# Refining a minibinder against a LytTR-type domain

The target is an HTH LytTR-type domain-containing protein from Eubacteriales bacteria. The binding site lies mainly along its C-terminal helix, with a neighboring strand alongside. The binder is a helical minibinder of 86 residues. All structures and effects on binding described here come from computation, and none has been measured.

Target sequence: MGIKNISDKIRVSKDRIFYNINMRDIDYIRAYNSETQIFAKGETFRSDDSLVAVEEILDKCVFFKISRSYVVNIQRIKELDEAGRRIKIYDEFIPVTARKMSALKKACVEYKLNRGENS

Starting binder sequence: SRRAMALLRAFSSSDEPWLMRLLMRSILVIIARRFGASREEAEREADRIVARFRNASAEELREFMREVKPIVEELEREEAAEGGGQ

On helix 1 of the starting binder, R3 forms a salt bridge with target E110, L7 rests on target L113, and A10 lies against target K112. In the following loop, S13 hydrogen bonds to that same lysine.

On helix 2, W18 nestles against target I77, L80 and C108, while L19 meets target C108 and K112. Binder L22 and L23 lie against target K105 and V109, respectively, and binder R25 sits near the similarly charged target K105.

Each candidate carries one or more binder mutations and is compared with the reference, the best design up to that point.

## Along helix 2

Scoring W18→H suggests much poorer binding to the target. In the reference, the tryptophan spans target I77, L80 and C108, a nonpolar patch where strand and helix meet. With histidine, the binder has no reliable placement, so the new contacts cannot be read. The smaller, more polar ring probably covers this patch less well. The starting design remains the reference.

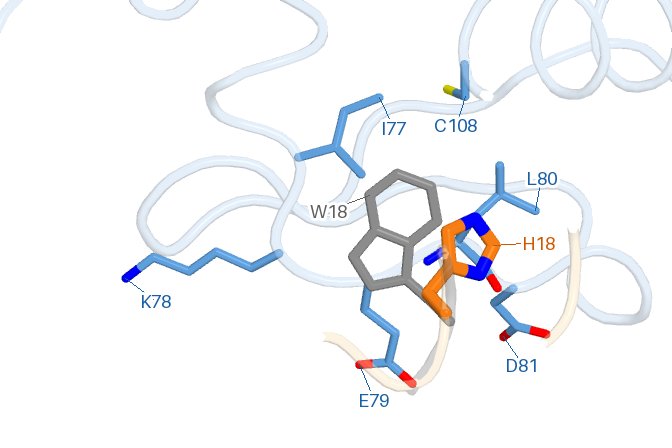
W18→H overlaid on the reference pose near target I77, L80 and C108, with the old side chain in gray, the new one in orange and target residues in blue. Only one of the repeated predictions is pictured each time, with dashes for its possible hydrogen bonds; the text follows the consensus of the predictions, so the two can differ.

With L19→M, the binder is predicted to hold the target more firmly. Methionine lies against target C108 and K112, just as leucine does, and elsewhere binder S13 loses its hydrogen bond to target K112. These contacts do not explain the gain. One possibility is that the flexible, unbranched methionine settles more closely between the cysteine and the hydrocarbon stem of the lysine. This candidate becomes the reference, and M19 is carried forward.

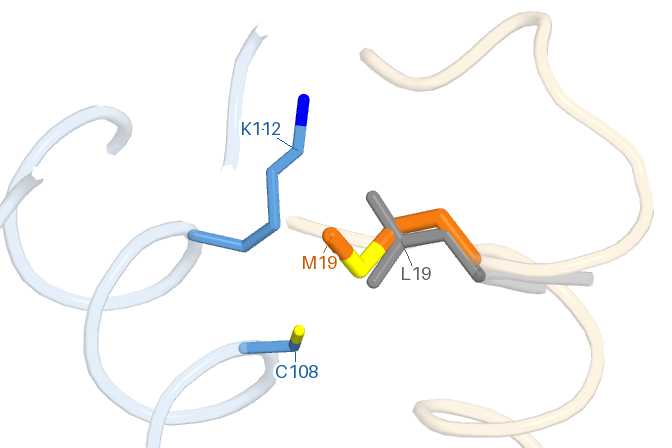
L19→M beside target C108 and K112.

For the L23→Y variant, predicted affinity declines sharply. In the current reference, the leucine only grazes target V109 and K112, yet with tyrosine the complex no longer takes up a dependable arrangement. A large, rigid ring may fit poorly here or disturb the binder's own packing. Light contact is therefore no guarantee that a position can take a bigger residue, and L23 stays.

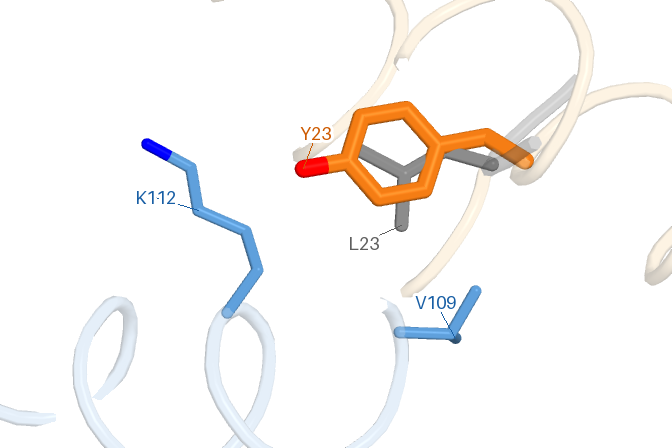
L23→Y next to target V109 and K112.

Next comes R34→H, and modelled binding to the target holds about steady. Position 34 lies farther along helix 2, where neither arginine nor histidine makes lasting contact with the target. That separation probably explains why shortening the side chain and removing most of its charge matters so little. The mutation is not kept.

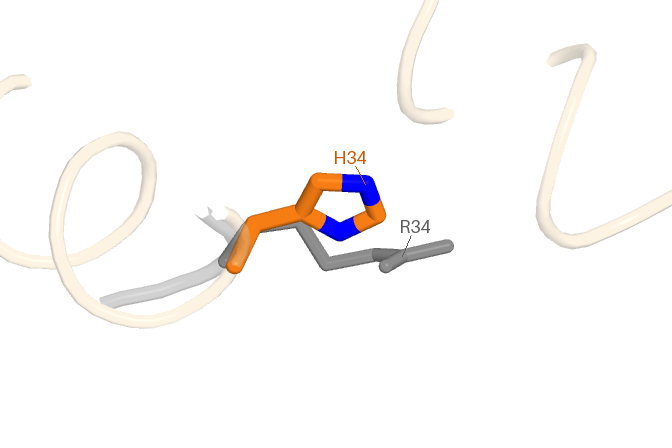
R34→H, with no target residue near enough to be drawn.

## Across the helices and the connecting loop

Versus the reference, L7→V + A10→G + M19→K is predicted to bind far worse. The original residues cover a stretch of the target helix: L7 on target L113, A10 on target K112, and M19 on target C108 and K112. The candidate cannot be placed with confidence.

Each mutation has a plausible cost. Valine has less reach than leucine, glycine tends to loosen a helix, and lysine brings positive charge to a nonpolar contact beside target K112. Their effects cannot be separated, and all are discarded.

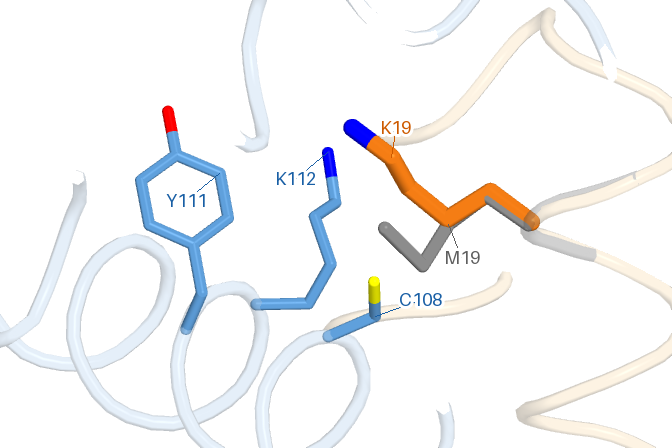
M19→K overlaid on the reference pose near target C108, Y111 and K112.

The computed consequence of E16→Y + W18→F + S26→V is greatly weakened binding. In the loop, E16 brushes target I77, and tyrosine brushes both I77 and K78. Phenylalanine at position 18 keeps target I77 and L80 and picks up K78, but no longer reaches C108. Valine at position 26 loses the serine's faint contact with target V109.

Binder R25 also ceases to sit near target K105, but relief from that like-charge pairing does not rescue the candidate. The smaller ring may fail to bridge the target's strand and helix, although the other mutations could share the blame. The reference is unchanged.

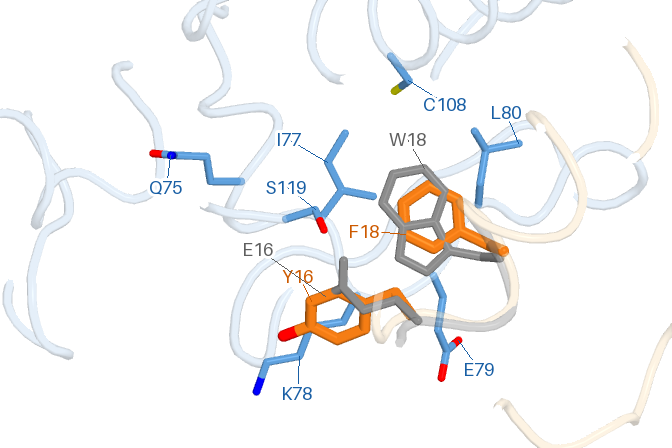
W18→F and E16→Y near target I77, K78, E79, L80 and C108.

Scoring E16→D + L22→Y + S26→N points to much poorer binding. In the reference, L22 lies along target K105, while E16 and S26 make only glancing contact with target I77 and V109, respectively. No trustworthy arrangement emerges for the candidate. Tyrosine may be too bulky for the leucine's place, and aspartate has less reach than glutamate, but no single cause can be identified. None of these mutations is retained.

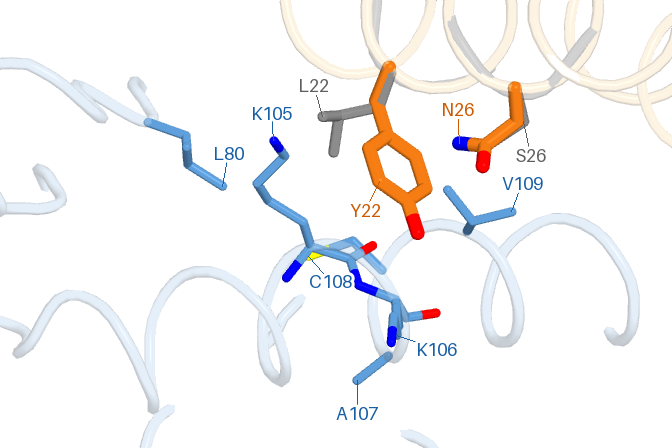
L22→Y and S26→N overlaid on the reference pose near target L80, K105, C108 and V109.

With L7→K + S14→Q + S26→H, the binder is expected to hold the target far less firmly. Lysine still rests on target L113, but it brings a charge to a hydrophobic contact. Glutamine loses the hydrogen bond that S14 makes to target K112 in the reference, while histidine sits more fully against target V109 than serine does.

Elsewhere, binder D15 gains a salt bridge with target K112, binder R3 loses its bridge with target E110, and binder R25 is no longer close to target K105. Weaker anchoring of helix 1 may outweigh the new contacts, though the mutations are not isolated. The candidate is set aside.

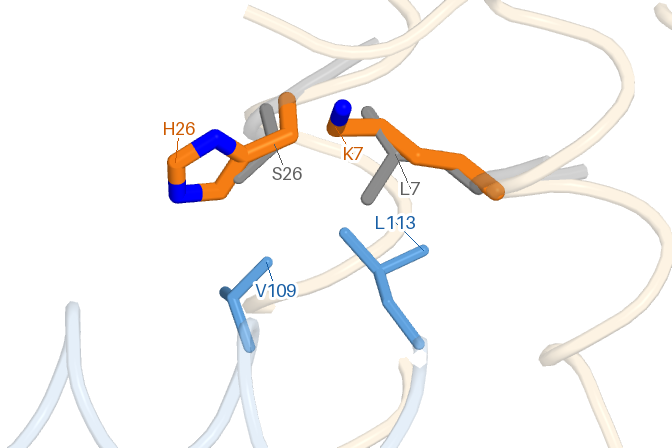
L7→K and S26→H with target L113 and V109.

For the R3→T + M19→Q + L23→D variant, modelled affinity falls steeply. Threonine cannot replace the arginine's salt bridge to target E110. Glutamine puts a polar amide where methionine meets target C108 and K112, and aspartate puts a charge where leucine skims target V109 and K112. The candidate's position on the target is uncertain. Losing an ion pair and nonpolar surface together is a reasonable explanation, and the reference stands.

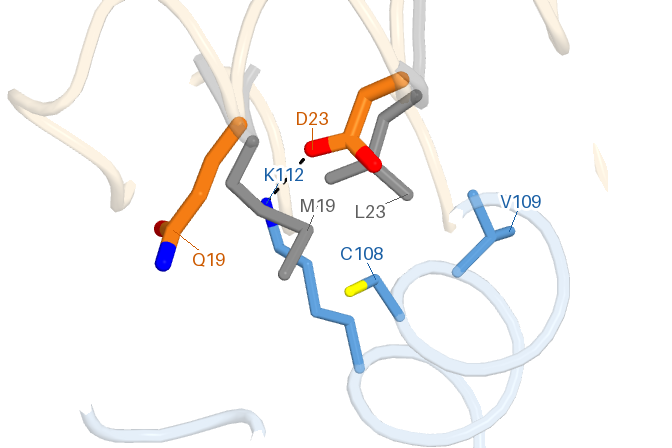
M19→Q and L23→D near target C108, V109 and K112.

On trying E16→D + A80→R + G85→P, predicted binding to the target drops. The shorter aspartate loses the slight contact between E16 and target I77. Binder positions 80 and 85, in helix 4, have no persistent target contact before or after mutation. So small a change at the interface does not clearly account for the decline, and effects on the binder's own structure are possible. These mutations are dropped.

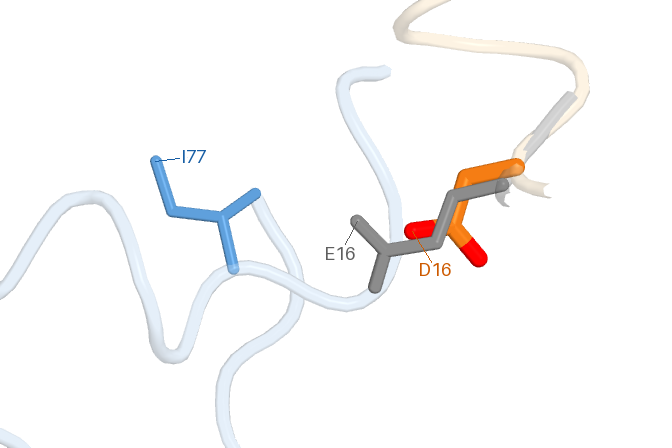
E16→D beside target I77.

## Helix 1 and its neighbors

Versus the reference, L7→E binds worse in the model. Glutamate still lies against target L113, and binder R3 now leans on that leucine too. The likely cost is a carboxylate beside a hydrophobic side chain, where it may shed water without gaining a charged partner. As with the earlier lysine, a contact can persist while its chemistry becomes less suitable. L7 is retained.

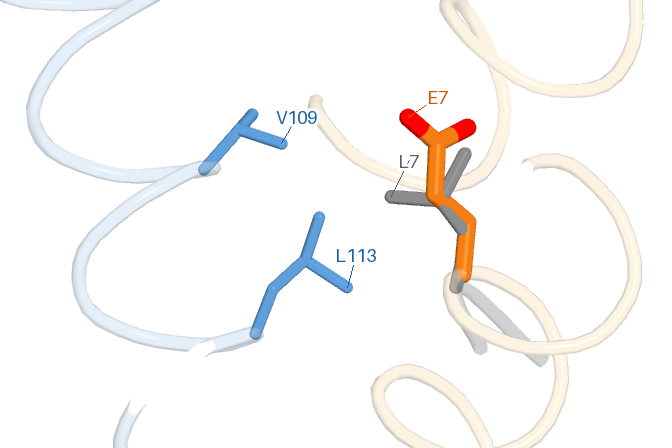
L7→E near target V109 and L113.

The predicted consequence of A10→P is weakened binding. Proline touches target K112, as alanine does, so the contacts alone offer no explanation. Proline lacks the backbone NH used in helical hydrogen bonding and may distort the end of helix 1, which leads into the loop beside the target. The reference keeps its alanine.

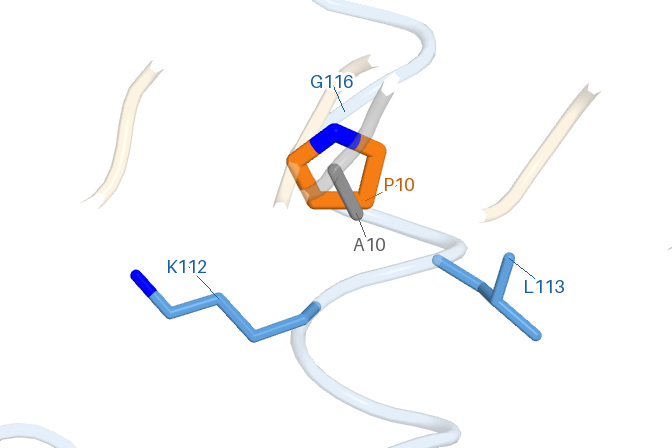
A10→P near target K112, L113 and G116.

Scoring A10→Q + S14→E + S26→E suggests better binding to the target. Glutamine keeps the contact with target K112 and extends to G116, whose lack of a side chain leaves room for a longer neighbor. E14 gives up the serine's hydrogen bond to target K112 and has no stable contact of its own. E26 lies against target V109, which serine only grazes.

In the loop, binder D15 gains a salt bridge with target K112, and binder E16 now rests against target K78 and forms a salt bridge with it. Wider coverage and better charge pairing plausibly work together, but no mutation can take the credit alone. The D15 bridge and a fuller contact at position 26 also appear in the earlier L7→K + S14→Q + S26→H candidate, so they are not sufficient by themselves. This candidate becomes the reference, carrying Q10, E14 and E26 forward with M19.

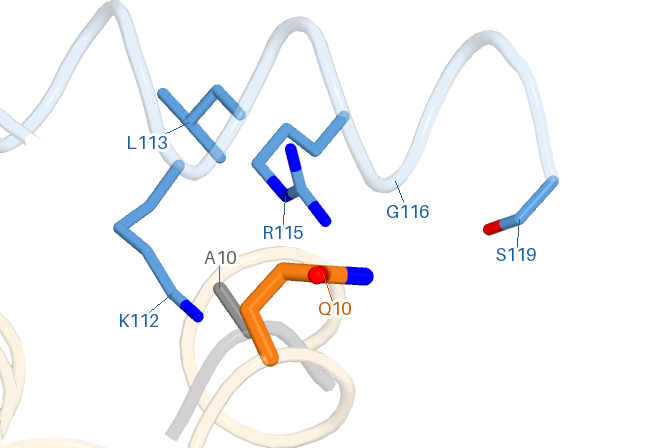
A10→Q near target K112, L113, R115 and G116.

## The face of helix 2 and surrounding contacts

With L23→Y, now made in the updated reference, the binder's modelled hold on the target is much weaker. Here leucine lies against target K112, and tyrosine does too, so a lost contact is not the explanation. The same mutation fares badly in both backgrounds, which supports the inference that the ring's size or shape suits this position poorly. Leucine stays.

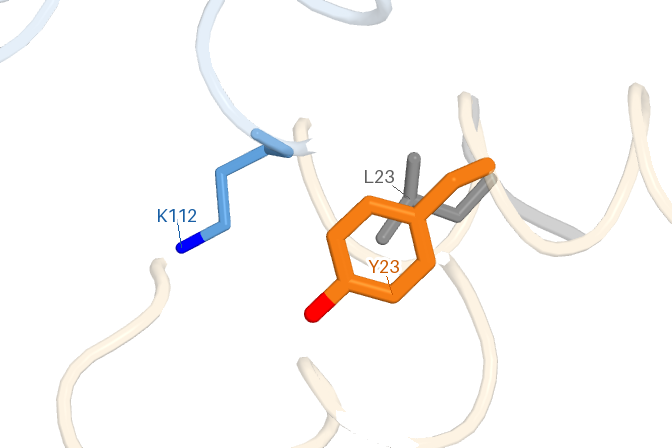
L23→Y beside target K112.

For the L7→Y + W18→V + E26→I variant, computed affinity declines sharply. In this reference, W18 lies against target I77, E79, L80 and C108 and hydrogen bonds to the backbone of I77. Valine can supply neither that broad surface nor the side-chain donor.

Tyrosine also adds bulk where L7 meets target L113, and isoleucine replaces the glutamate on target V109. The candidate has no well-defined placement. Losing the tryptophan is a likely contributor, though it is not tested alone here, and the reference is kept.

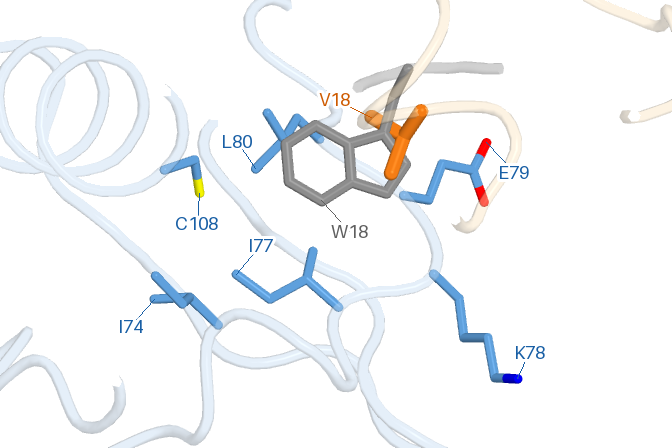
W18→V near target I74, I77, E79, L80 and C108.

When Q10→D + W18→A + E26→V is tried, binding to the target drops heavily, according to the model. Aspartate is shorter than the glutamine that spans target K112 and G116. Alanine removes the whole ring from the patch around target I77, L80 and C108, and valine replaces the glutamate against target V109 with a shorter, branched side chain. The binder again finds no convincing position. The result fits the other replacements of W18, although the mutations may all contribute. None is adopted.

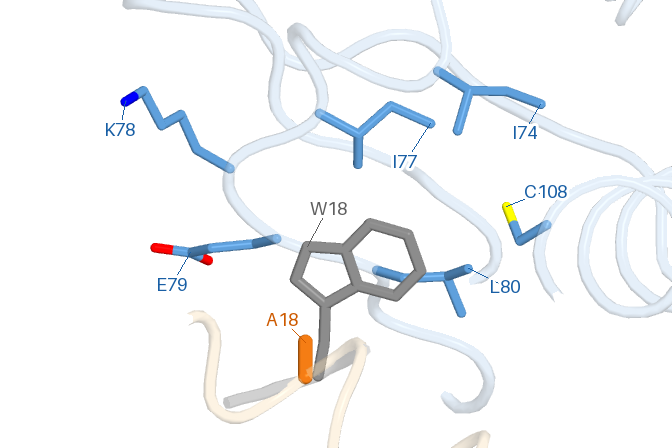
W18→A overlaid on the reference pose near target I74, I77, E79, L80 and C108.

## The interface as a whole

The best design overall carries A10→Q + S14→E + L19→M + S26→E. It is predicted to bind far better than the starting design, and its interface is modelled with confidence.

Final binder sequence: SRRAMALLRQFSSEDEPWMMRLLMREILVIIARRFGASREEAEREADRIVARFRNASAEELREFMREVKPIVEELEREEAAEGGGQ

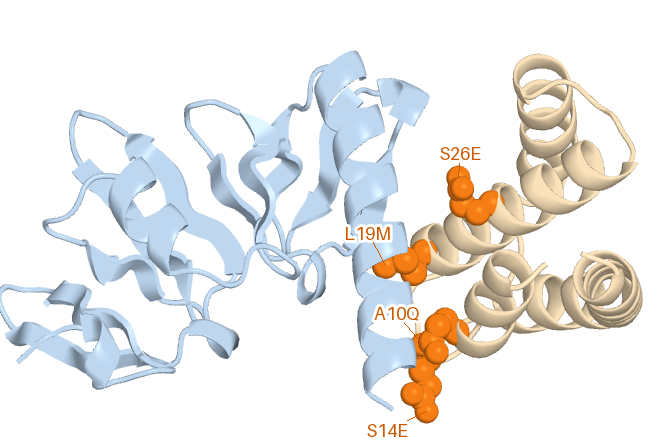
The whole final complex, with the target in pale blue, the binder in pale orange and side chains that differ from the start as orange spheres.

The predictions favor tryptophan at binder position 18, covering the patch around target I77, L80 and C108 and hydrogen bonding to the backbone of I77. Every candidate that replaces it fares far worse, although only histidine is tested alone. Beside it, methionine is preferred to leucine at position 19, against target C108 and K112. Leucine remains the best-supported choice at binder position 7 on target L113, position 22 on target K105 and V109, and position 23 on target K112.

Around this nonpolar core, the favored design uses polar side chains. Binder R3 pairs with target E110, and the acidic loop residues D15 and E16 pair with target K112 and K78. Binder Q10 reaches target G116 and binder E26 rests on target V109, but these two mutations are supported only as a set with E14. Binder R25 remains near target K105, a like-charge pairing never tested by mutating the arginine.

The predictions argue against a smaller residue at binder position 18, a charge at position 7, proline at position 10 and tyrosine at position 23. Less directly, they also discourage lysine or glutamine at position 19 and tyrosine at position 22. Overall, they favor closely fitting hydrophobic side chains at the center, with complementary charges at the edges.